# A minibinder at the strand edge of a polymer-forming cytoskeletal protein

The starting design is a 66-residue minibinder that lays its third strand alongside a strand of the target, with a helix and loops touching nearby. The target is a polymer-forming cytoskeletal protein from an Acidobacteriota bacterium, possibly a single domain of it. All structures and binding effects described here are predicted by computation, not measured in a laboratory.

Target sequence: MAVPHRDATVLSPGTALSGRVSGQDLDVLGAFDGELELSGRLRLATGSKVKARVRAALVEIDGDFEGEVRAGTLRVAESAHARGLFFADRITVVEGARLEGGVNPLPPTVDSGSQSSSSGLGVDAVIPAEPGPEPVPLP

Starting design: SYPMIKAQAAATVERIRRGLNGPPKMKVSLRRVTLKDGRVAYDLRIKLTHKGNGFDLFFRLEPPPQ

Backbone model:
Amino acid sequence: MAVPHRDATVLSPGTALSGRVSGQDLDVLGAFDGELELSGRLRLATGSKVKARVRAALVEIDGDFEGEVRAGTLRVAESAHARGLFFADRITVVEGARLEGGVNPLPPTVDSGSQSSSSGLGVDAVIPAEPGPEPVPLP
Amino acid sequence: SYPMIKAQAAATVERIRRGLNGPPKMKVSLRRVTLKDGRVAYDLRIKLTHKGNGFDLFFRLEPPPQ
């Protein structure tokens, strides 16, 4: 069954970003360097150039990738050139794809638990939230 | 300088806006930070909504060397 068409957020072919991005679903047609943390699907289209650490539920690689992927499902398409370290529960590699490096099951997730908020006071002072040691909670 | 950092932040915001397939809603903040070596940098944070998708984007901006 085909997945229903959803409005996808697309980073266009002429666009290059370098930073840290988190969100839901993203298609990259341009260039990206940094970190991507998505709750849904990351698609790296043909012609894209991505060097990143990626966490997502689904990663589809059609372009050039170098770095690290942690995903529930990883698909590496015929046009892909992917290099690095790939962790996934399910991996599909289409005939003709180039995949280099390590491929492993996902390790158990370790939650790093807290976020600090800061008020915008406009000085170099930050509201210090002492990063407390967080023991891993037992289930 | 801060005027140059503001221009750099605005350029980054505009690059994202033009690079997306349709107009996003953006909430932009710029925050000054002091690095370990005493140099000043700025963190640009963009909270973005686009086609019902939410994103949180972080960029580190530094003044160019003179």

Binder residues Gly54, Asp56 and Phe58 pair through their backbones with the target's Gln24, Ser22 and Arg20. The binder's helix rests on target Leu17, while its Asn21, His50 and Asn53 gather around target residues Asp7 to Val10.

Each step edits the binder and is compared with the reference, the best design up to that point.

## Step 1. Position 19

The first edit puts asparagine in place of Gly19, a helix residue whose backbone hydrogen-bonds to target Ser12. Predicted affinity is lower, and the starting design remains the reference. Asn19 still bonds to that serine, but the backbone links are gone, as is the one from binder His50 to target Thr9. In this design, the added side chain may disturb a close backbone fit.

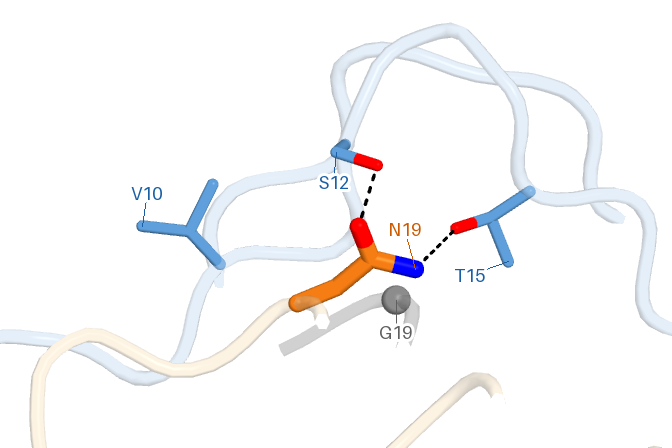
Asparagine (orange, new) in place of Gly19 (gray, old), with target Val10, Ser12 and Thr15 in blue. The close-ups each come from a single predicted structure, whose polar contacts are dashed; the text counts only contacts that most of the models share.

## Step 2. Position 55

Histidine goes in place of Phe55, which packs from the third strand against target Thr9, Gly23, Asp25 and Leu26. Predicted affinity is much lower, and no reliable binding pose emerges. A smaller, more polar ring probably cannot reproduce the nonpolar packing of phenylalanine.

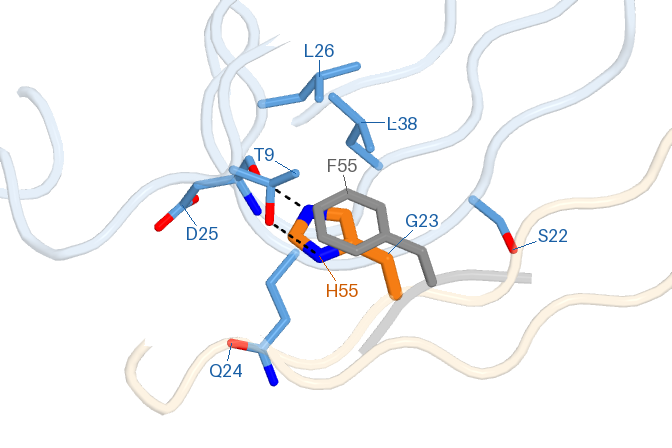
Histidine in place of Phe55, with target Thr9, Ser22 to Leu26, and Leu38.

## Step 3. Position 63

This step puts glutamate in place of Pro63, a loop residue with no lasting target contact. Predicted affinity is higher, and the variant becomes the reference. The binder shifts on the target, yet Glu63 forms no steady contact either, so the contacts leave the gain unexplained.

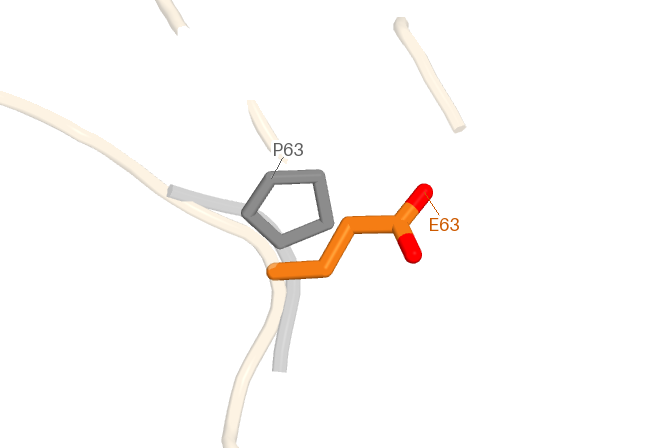
Glutamate in place of Pro63, the old binder overlaid on the new pose, with no target residue nearby.

## Step 4. Position 23

Lysine is tried in place of Pro23, another loop residue without a steady target partner. The edit leaves predicted affinity far lower and the pose uncertain. Proline restricts the backbone, so it may help shape the loop that carries binder Asn21.

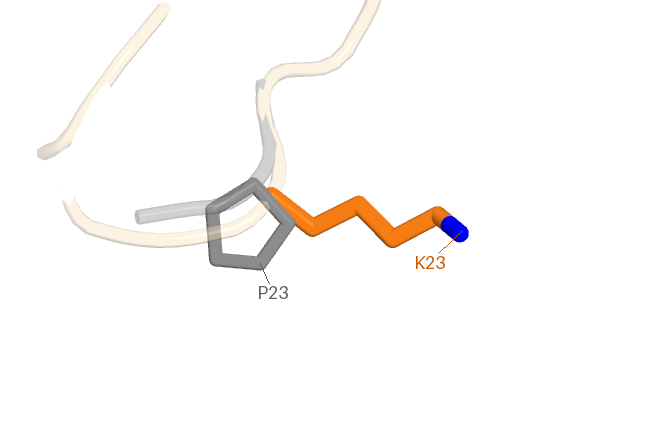
Lysine in place of Pro23, overlaid on the earlier pose, with no target residue nearby.

## Step 5. Position 19

Asparagine in place of Gly19 is now tested with Glu63 present. The glycine's backbone still bonds to target Ser12. Predicted affinity is much lower. The binder moves, and Asn19 bonds to target Ser12 and to the backbone of Thr15, also resting against that threonine. These added contacts do not account for the loss, which may lie in the altered pose.

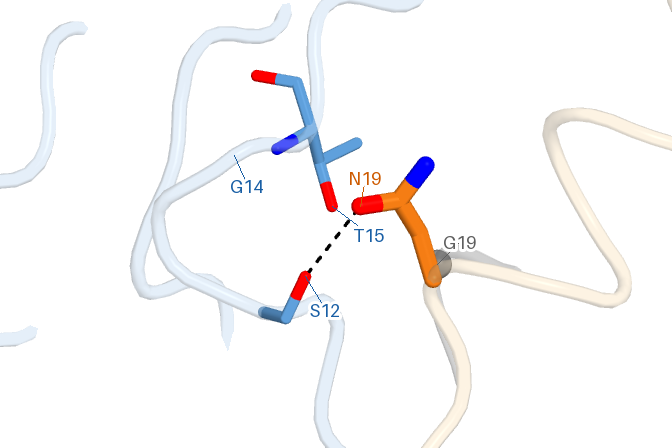
Asparagine in place of Gly19, overlaid in the new pose, with target Ser12, Gly14 and Thr15.

## Step 6. Position 53

The edit is glycine in place of Asn53, which hydrogen-bonds to target Thr9. The result is a far lower predicted affinity. Gly53 only grazes target Gln24. Removing the amide costs the bond to the threonine, and glycine may also loosen the start of the third strand.

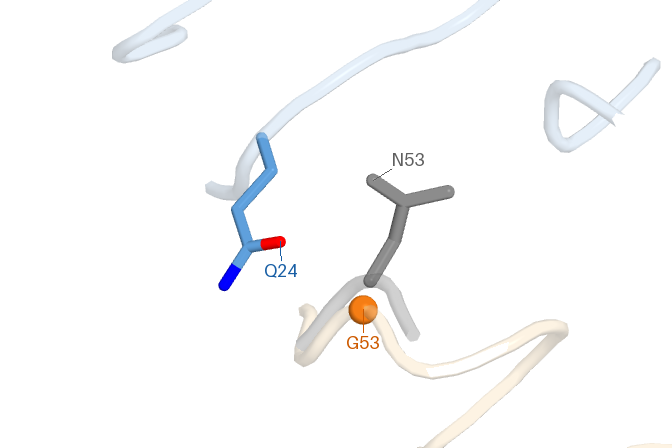
Glycine in place of Asn53, overlaid in the new pose, with target Gln24.

## Step 7. Position 56

Asparagine goes in place of Asp56, which in the present reference just brushes target Arg20. Predicted affinity is essentially unchanged, and the reference stands. In a shifted pose, Asn56 pairs with the backbone of target Ser22. Such pairing needs no particular side chain, which may be why the charge matters little.

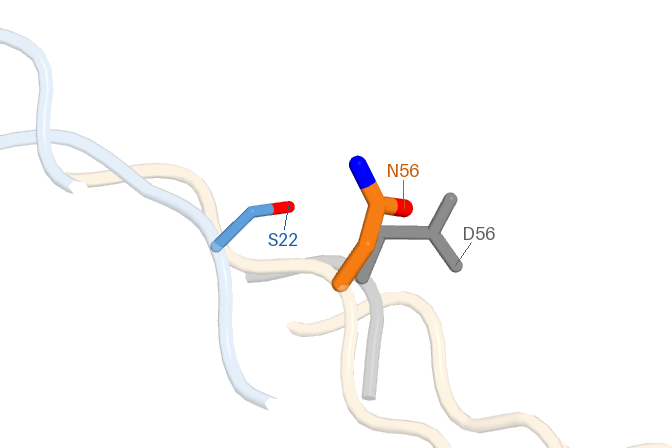
Asparagine in place of Asp56, overlaid in the new pose, with target Ser22.

## Step 8. Position 50

Here alanine stands in place of His50. From the second strand, the histidine packs against target Thr9 and bonds to it through both backbone and side chain. Predicted affinity is much lower, with no dependable pose. A methyl group offers neither the ring's surface nor its hydrogen bonding, a likely cause of the loss.

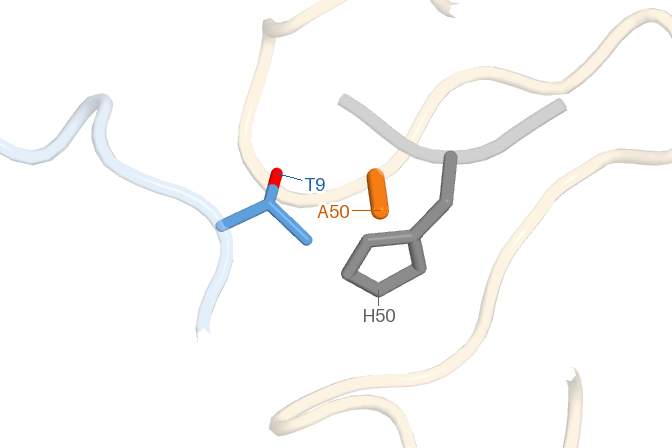
Alanine in place of His50, with target Thr9.

## Step 9. Position 21

Glycine is put in place of Asn21, a loop residue that bonds to the backbone of target Ala8 and Val10 and leans on the valine. Predicted affinity ends up far lower, and the binder finds no clear placement. An amide can both donate and accept hydrogen bonds, which suits an exposed backbone, and its removal probably unfastens this loop.

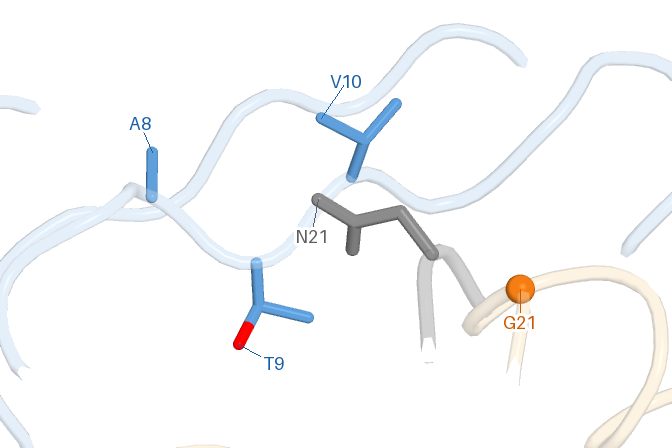
Glycine in place of Asn21, overlaid on the earlier pose, with target Ala8, Thr9 and Val10.

## Step 10. Position 55

This edit places tyrosine in place of Phe55, which now lies against target Thr9 and Leu26. Much lower predicted affinity follows. The pose shifts: Tyr55 bonds to target Thr9 and the Asp25 backbone, and packs on both residues and Gly23, while binder Asn53 meets target Gln24. The hydroxyl appears to draw the ring toward polar partners and away from the leucine.

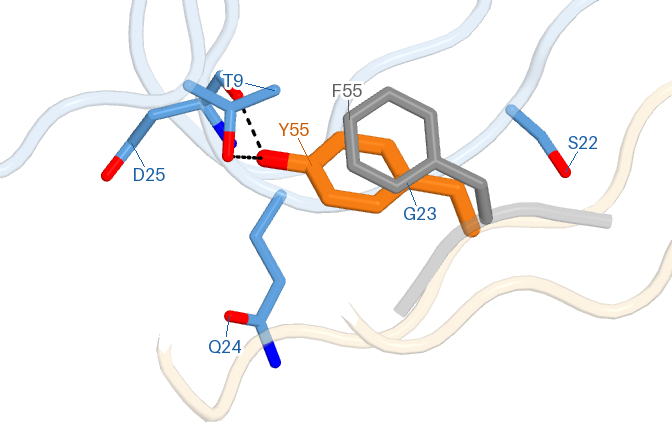
Tyrosine in place of Phe55, overlaid in the new pose, with target Thr9 and Ser22 to Asp25.

## Step 11. Position 50

Phenylalanine is tried in place of His50, the ring that packs against and bonds to target Thr9. Predicted affinity is far lower, and the complex has no well-defined pose. An aromatic ring alone seems insufficient, perhaps because this one has no nitrogen to partner the threonine's hydroxyl.

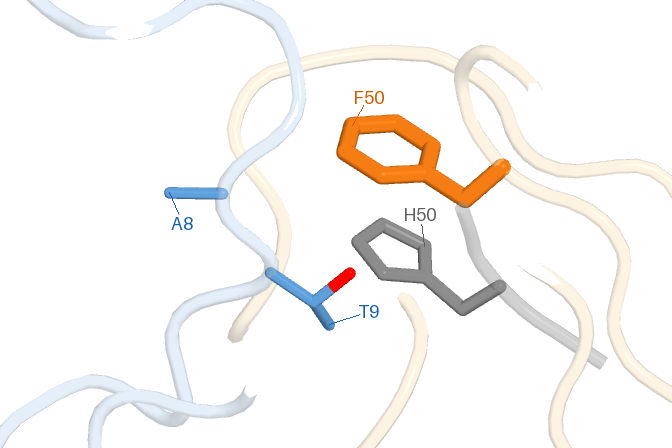
Phenylalanine in place of His50, with target Ala8 and Thr9.

## Step 12. Position 20

Aspartate goes in place of Leu20, a loop residue in light contact with target Thr9, Val10 and Leu11. With this edit predicted affinity is much lower, and no trustworthy pose is found. A charge is probably costly beside this largely nonpolar stretch, and the leucine may also support the binder's own fold.

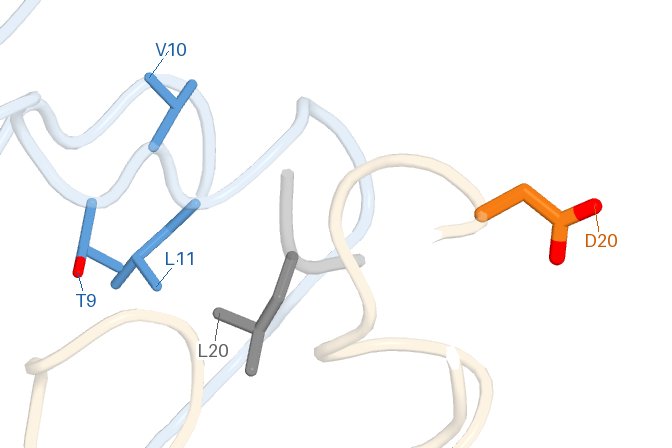
Aspartate in place of Leu20, overlaid on the earlier pose, with target Thr9, Val10 and Leu11.

## Step 13. Positions 12, 37 and 54

Three edits come together: arginine in place of Thr12, serine in place of Asp37, and aspartate in place of Gly54. The first two old residues have no steady target contact, and Gly54 skims target Ser22. Predicted affinity is higher, and all three edits join Glu63 in the new reference.

Asp54 pairs with the backbone of target Ser22, Arg12 brushes target Ala16, and Ser37 has no regular partner. Binder Phe58 stops packing on target Arg20. Firmer strand pairing is a plausible explanation, but no edit can be credited on its own.

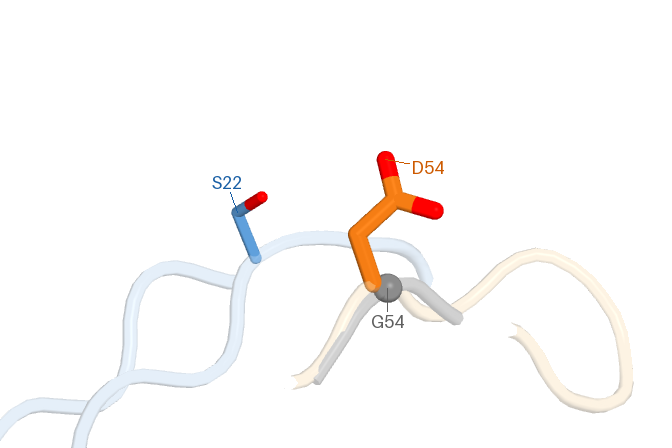
Aspartate in place of Gly54, with target Ser22.

## Step 14. Position 50

Alanine in place of His50 is tested on the new reference, where the histidine keeps its contacts with target Thr9. Predicted affinity is again much lower. Ala50 retains only the backbone bond. Binder Lys51 loses its packing on target Asp7, while Asn53 gains contact with target Gly23. The histidine side chain appears to matter even when the backbone bond survives.

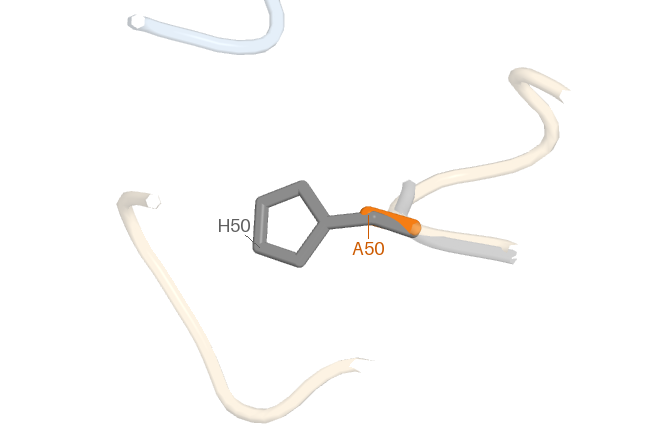
Alanine in place of His50, overlaid in the new pose, with no target residue close enough to draw.

## Step 15. Position 19

The edit is once more asparagine in place of Gly19, whose backbone bonds to target Ser12. This time predicted affinity holds about level, and the reference is retained. Asn19 preserves those backbone bonds and packs against target Ser12 and Thr15. The cost of this side chain seems to depend on the surrounding design and how it sits.

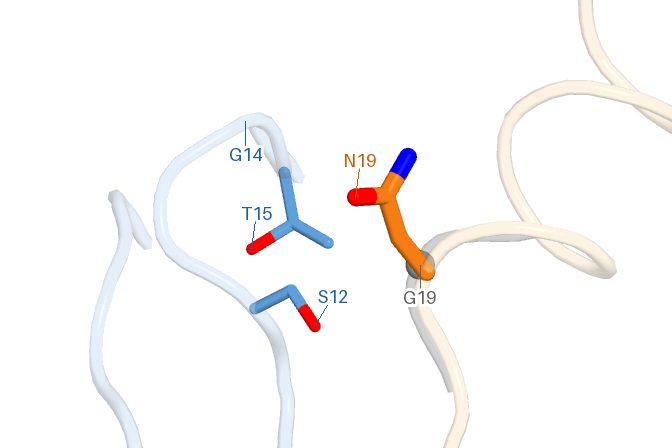
Asparagine in place of Gly19, with target Ser12, Gly14 and Thr15.

## Step 16. Position 21

Threonine goes in place of Asn21, which bonds to the backbone of target Ala8 and Val10 and packs on Thr9 and Val10. Predicted affinity is lower. Thr21 keeps just a glancing contact with the valine. Although polar, its short, branched side chain probably cannot reach the backbone groups that the amide engages.

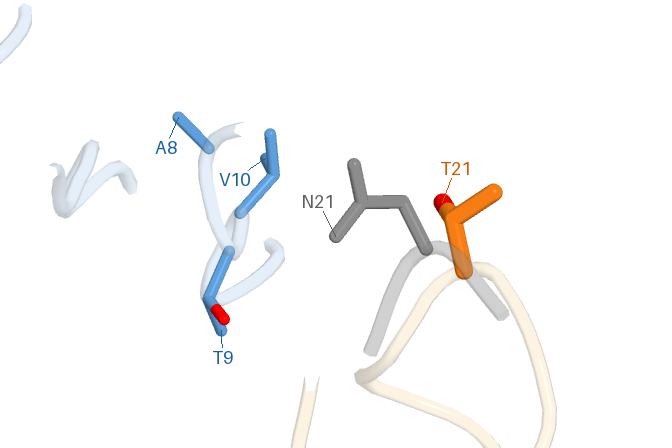
Threonine in place of Asn21, with target Ala8, Thr9 and Val10.

## Step 17. Position 55

This step puts tryptophan in place of Phe55, now seated among target Thr9, Leu11, Leu17 and Val21. The variant has far lower predicted affinity. Trp55 reaches target Leu26 and Phe32 but leaves Leu11, and binder Phe58 loses its backbone pairing with target Ser18. The larger ring may pry the paired strands apart.

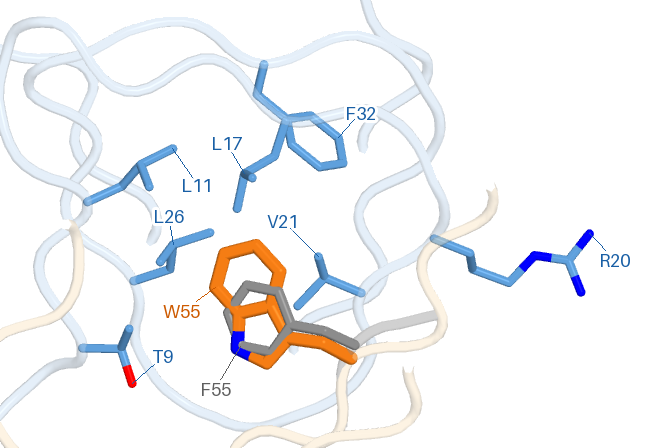
Tryptophan in place of Phe55, with target Thr9, Leu11, Leu17, Arg20, Val21, Leu26 and Phe32.

## Step 18. Position 50

Tyrosine is tried in place of His50, the partner of target Thr9. Predicted affinity comes out much lower. Tyr50 keeps the packing and backbone bond, but not the side-chain bond. Binder Asn21 loses its bonds to target Ala8 and Val10 and its packing on Thr9. New contacts from binder Lys51 to target Thr9 and binder Phe59 to target Ser18 do not compensate. The longer side chain probably misplaces its polar group and unsettles the nearby loop.

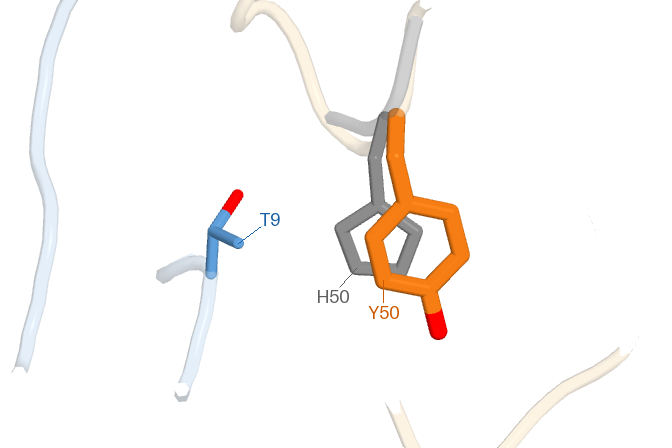
Tyrosine in place of His50, with target Thr9.

## Step 19. Positions 20, 25 and 50

The edits are isoleucine in place of Leu20, aspartate in place of Lys25, and alanine in place of His50. Leu20 lightly touches target Thr9 to Leu11, Lys25 has no steady contact, and His50 holds target Thr9. Together they give far lower predicted affinity.

Ile20 packs on target Leu11, Asp25 finds no stable partner, and Ala50 keeps only its backbone bond. Binder Asn21 gains a backbone pairing with target Val10. The alanine alone causes a large loss in step 14, so it could explain this one, leaving the effects of the other edits unknown.

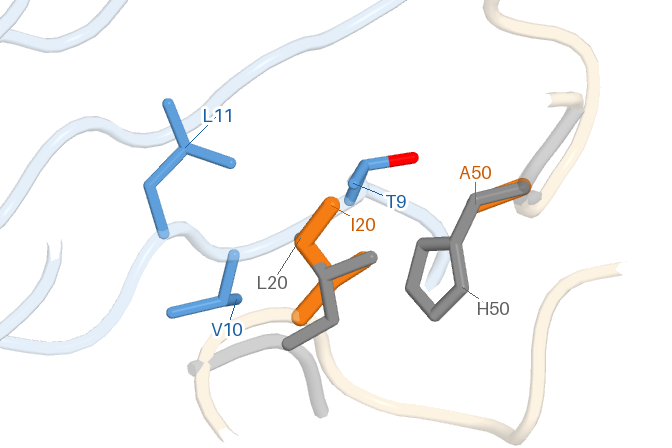
Isoleucine in place of Leu20 and alanine in place of His50, overlaid in the new pose, with target Thr9, Val10 and Leu11.

## The resulting design

The best design is the reference from step 13, carrying Arg12, Ser37, Asp54 and Glu63. Its modelled interface is confident, and its predicted affinity is much higher than that of the starting design.

Final sequence: SYPMIKAQAAARVERIRRGLNGPPKMKVSLRRVTLKSGRVAYDLRIKLTHKGNDFDLFFRLEEPPQ

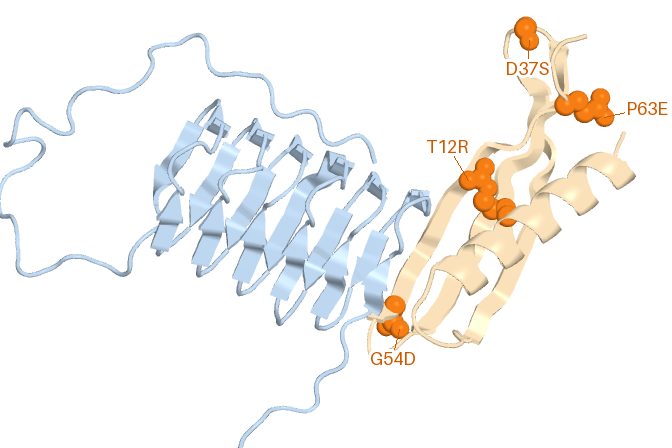
The final complex, with the target in pale blue, the binder in pale orange and the changed side chains as orange spheres.

## What the target wants from a binder

The predictions favor a binder strand paired along the target's strand edge. Binder residues 54, 56 and 58 finally meet target Ser22, Arg20 and Ser18, a register two residues away from the starting one. Beside this pairing, the binder's Ile16, Leu57 and Phe59 cover target Leu17. Position 55 favors phenylalanine, which fits the mostly nonpolar patch at target Thr9, Leu11, Leu17 and Val21 better than the polar or larger rings tried.

Around target Thr9, the predictions favor precisely placed polar groups: the binder's histidine at 50 and asparagine at 53 for the threonine, and asparagine at 21 for the adjacent backbone. Binder Lys51 adds a salt bridge to target Asp7. Glycine is the safer choice at binder position 19, where asparagine is at best neutral.

The models argue against trimming those polar anchors, exchanging His50 for a bulkier ring, placing a negative charge at position 20, or putting lysine in place of Pro23. Extra contacts alone do not ensure higher predicted affinity, and the gains here come from positions that start with little or no side-chain contact with the target.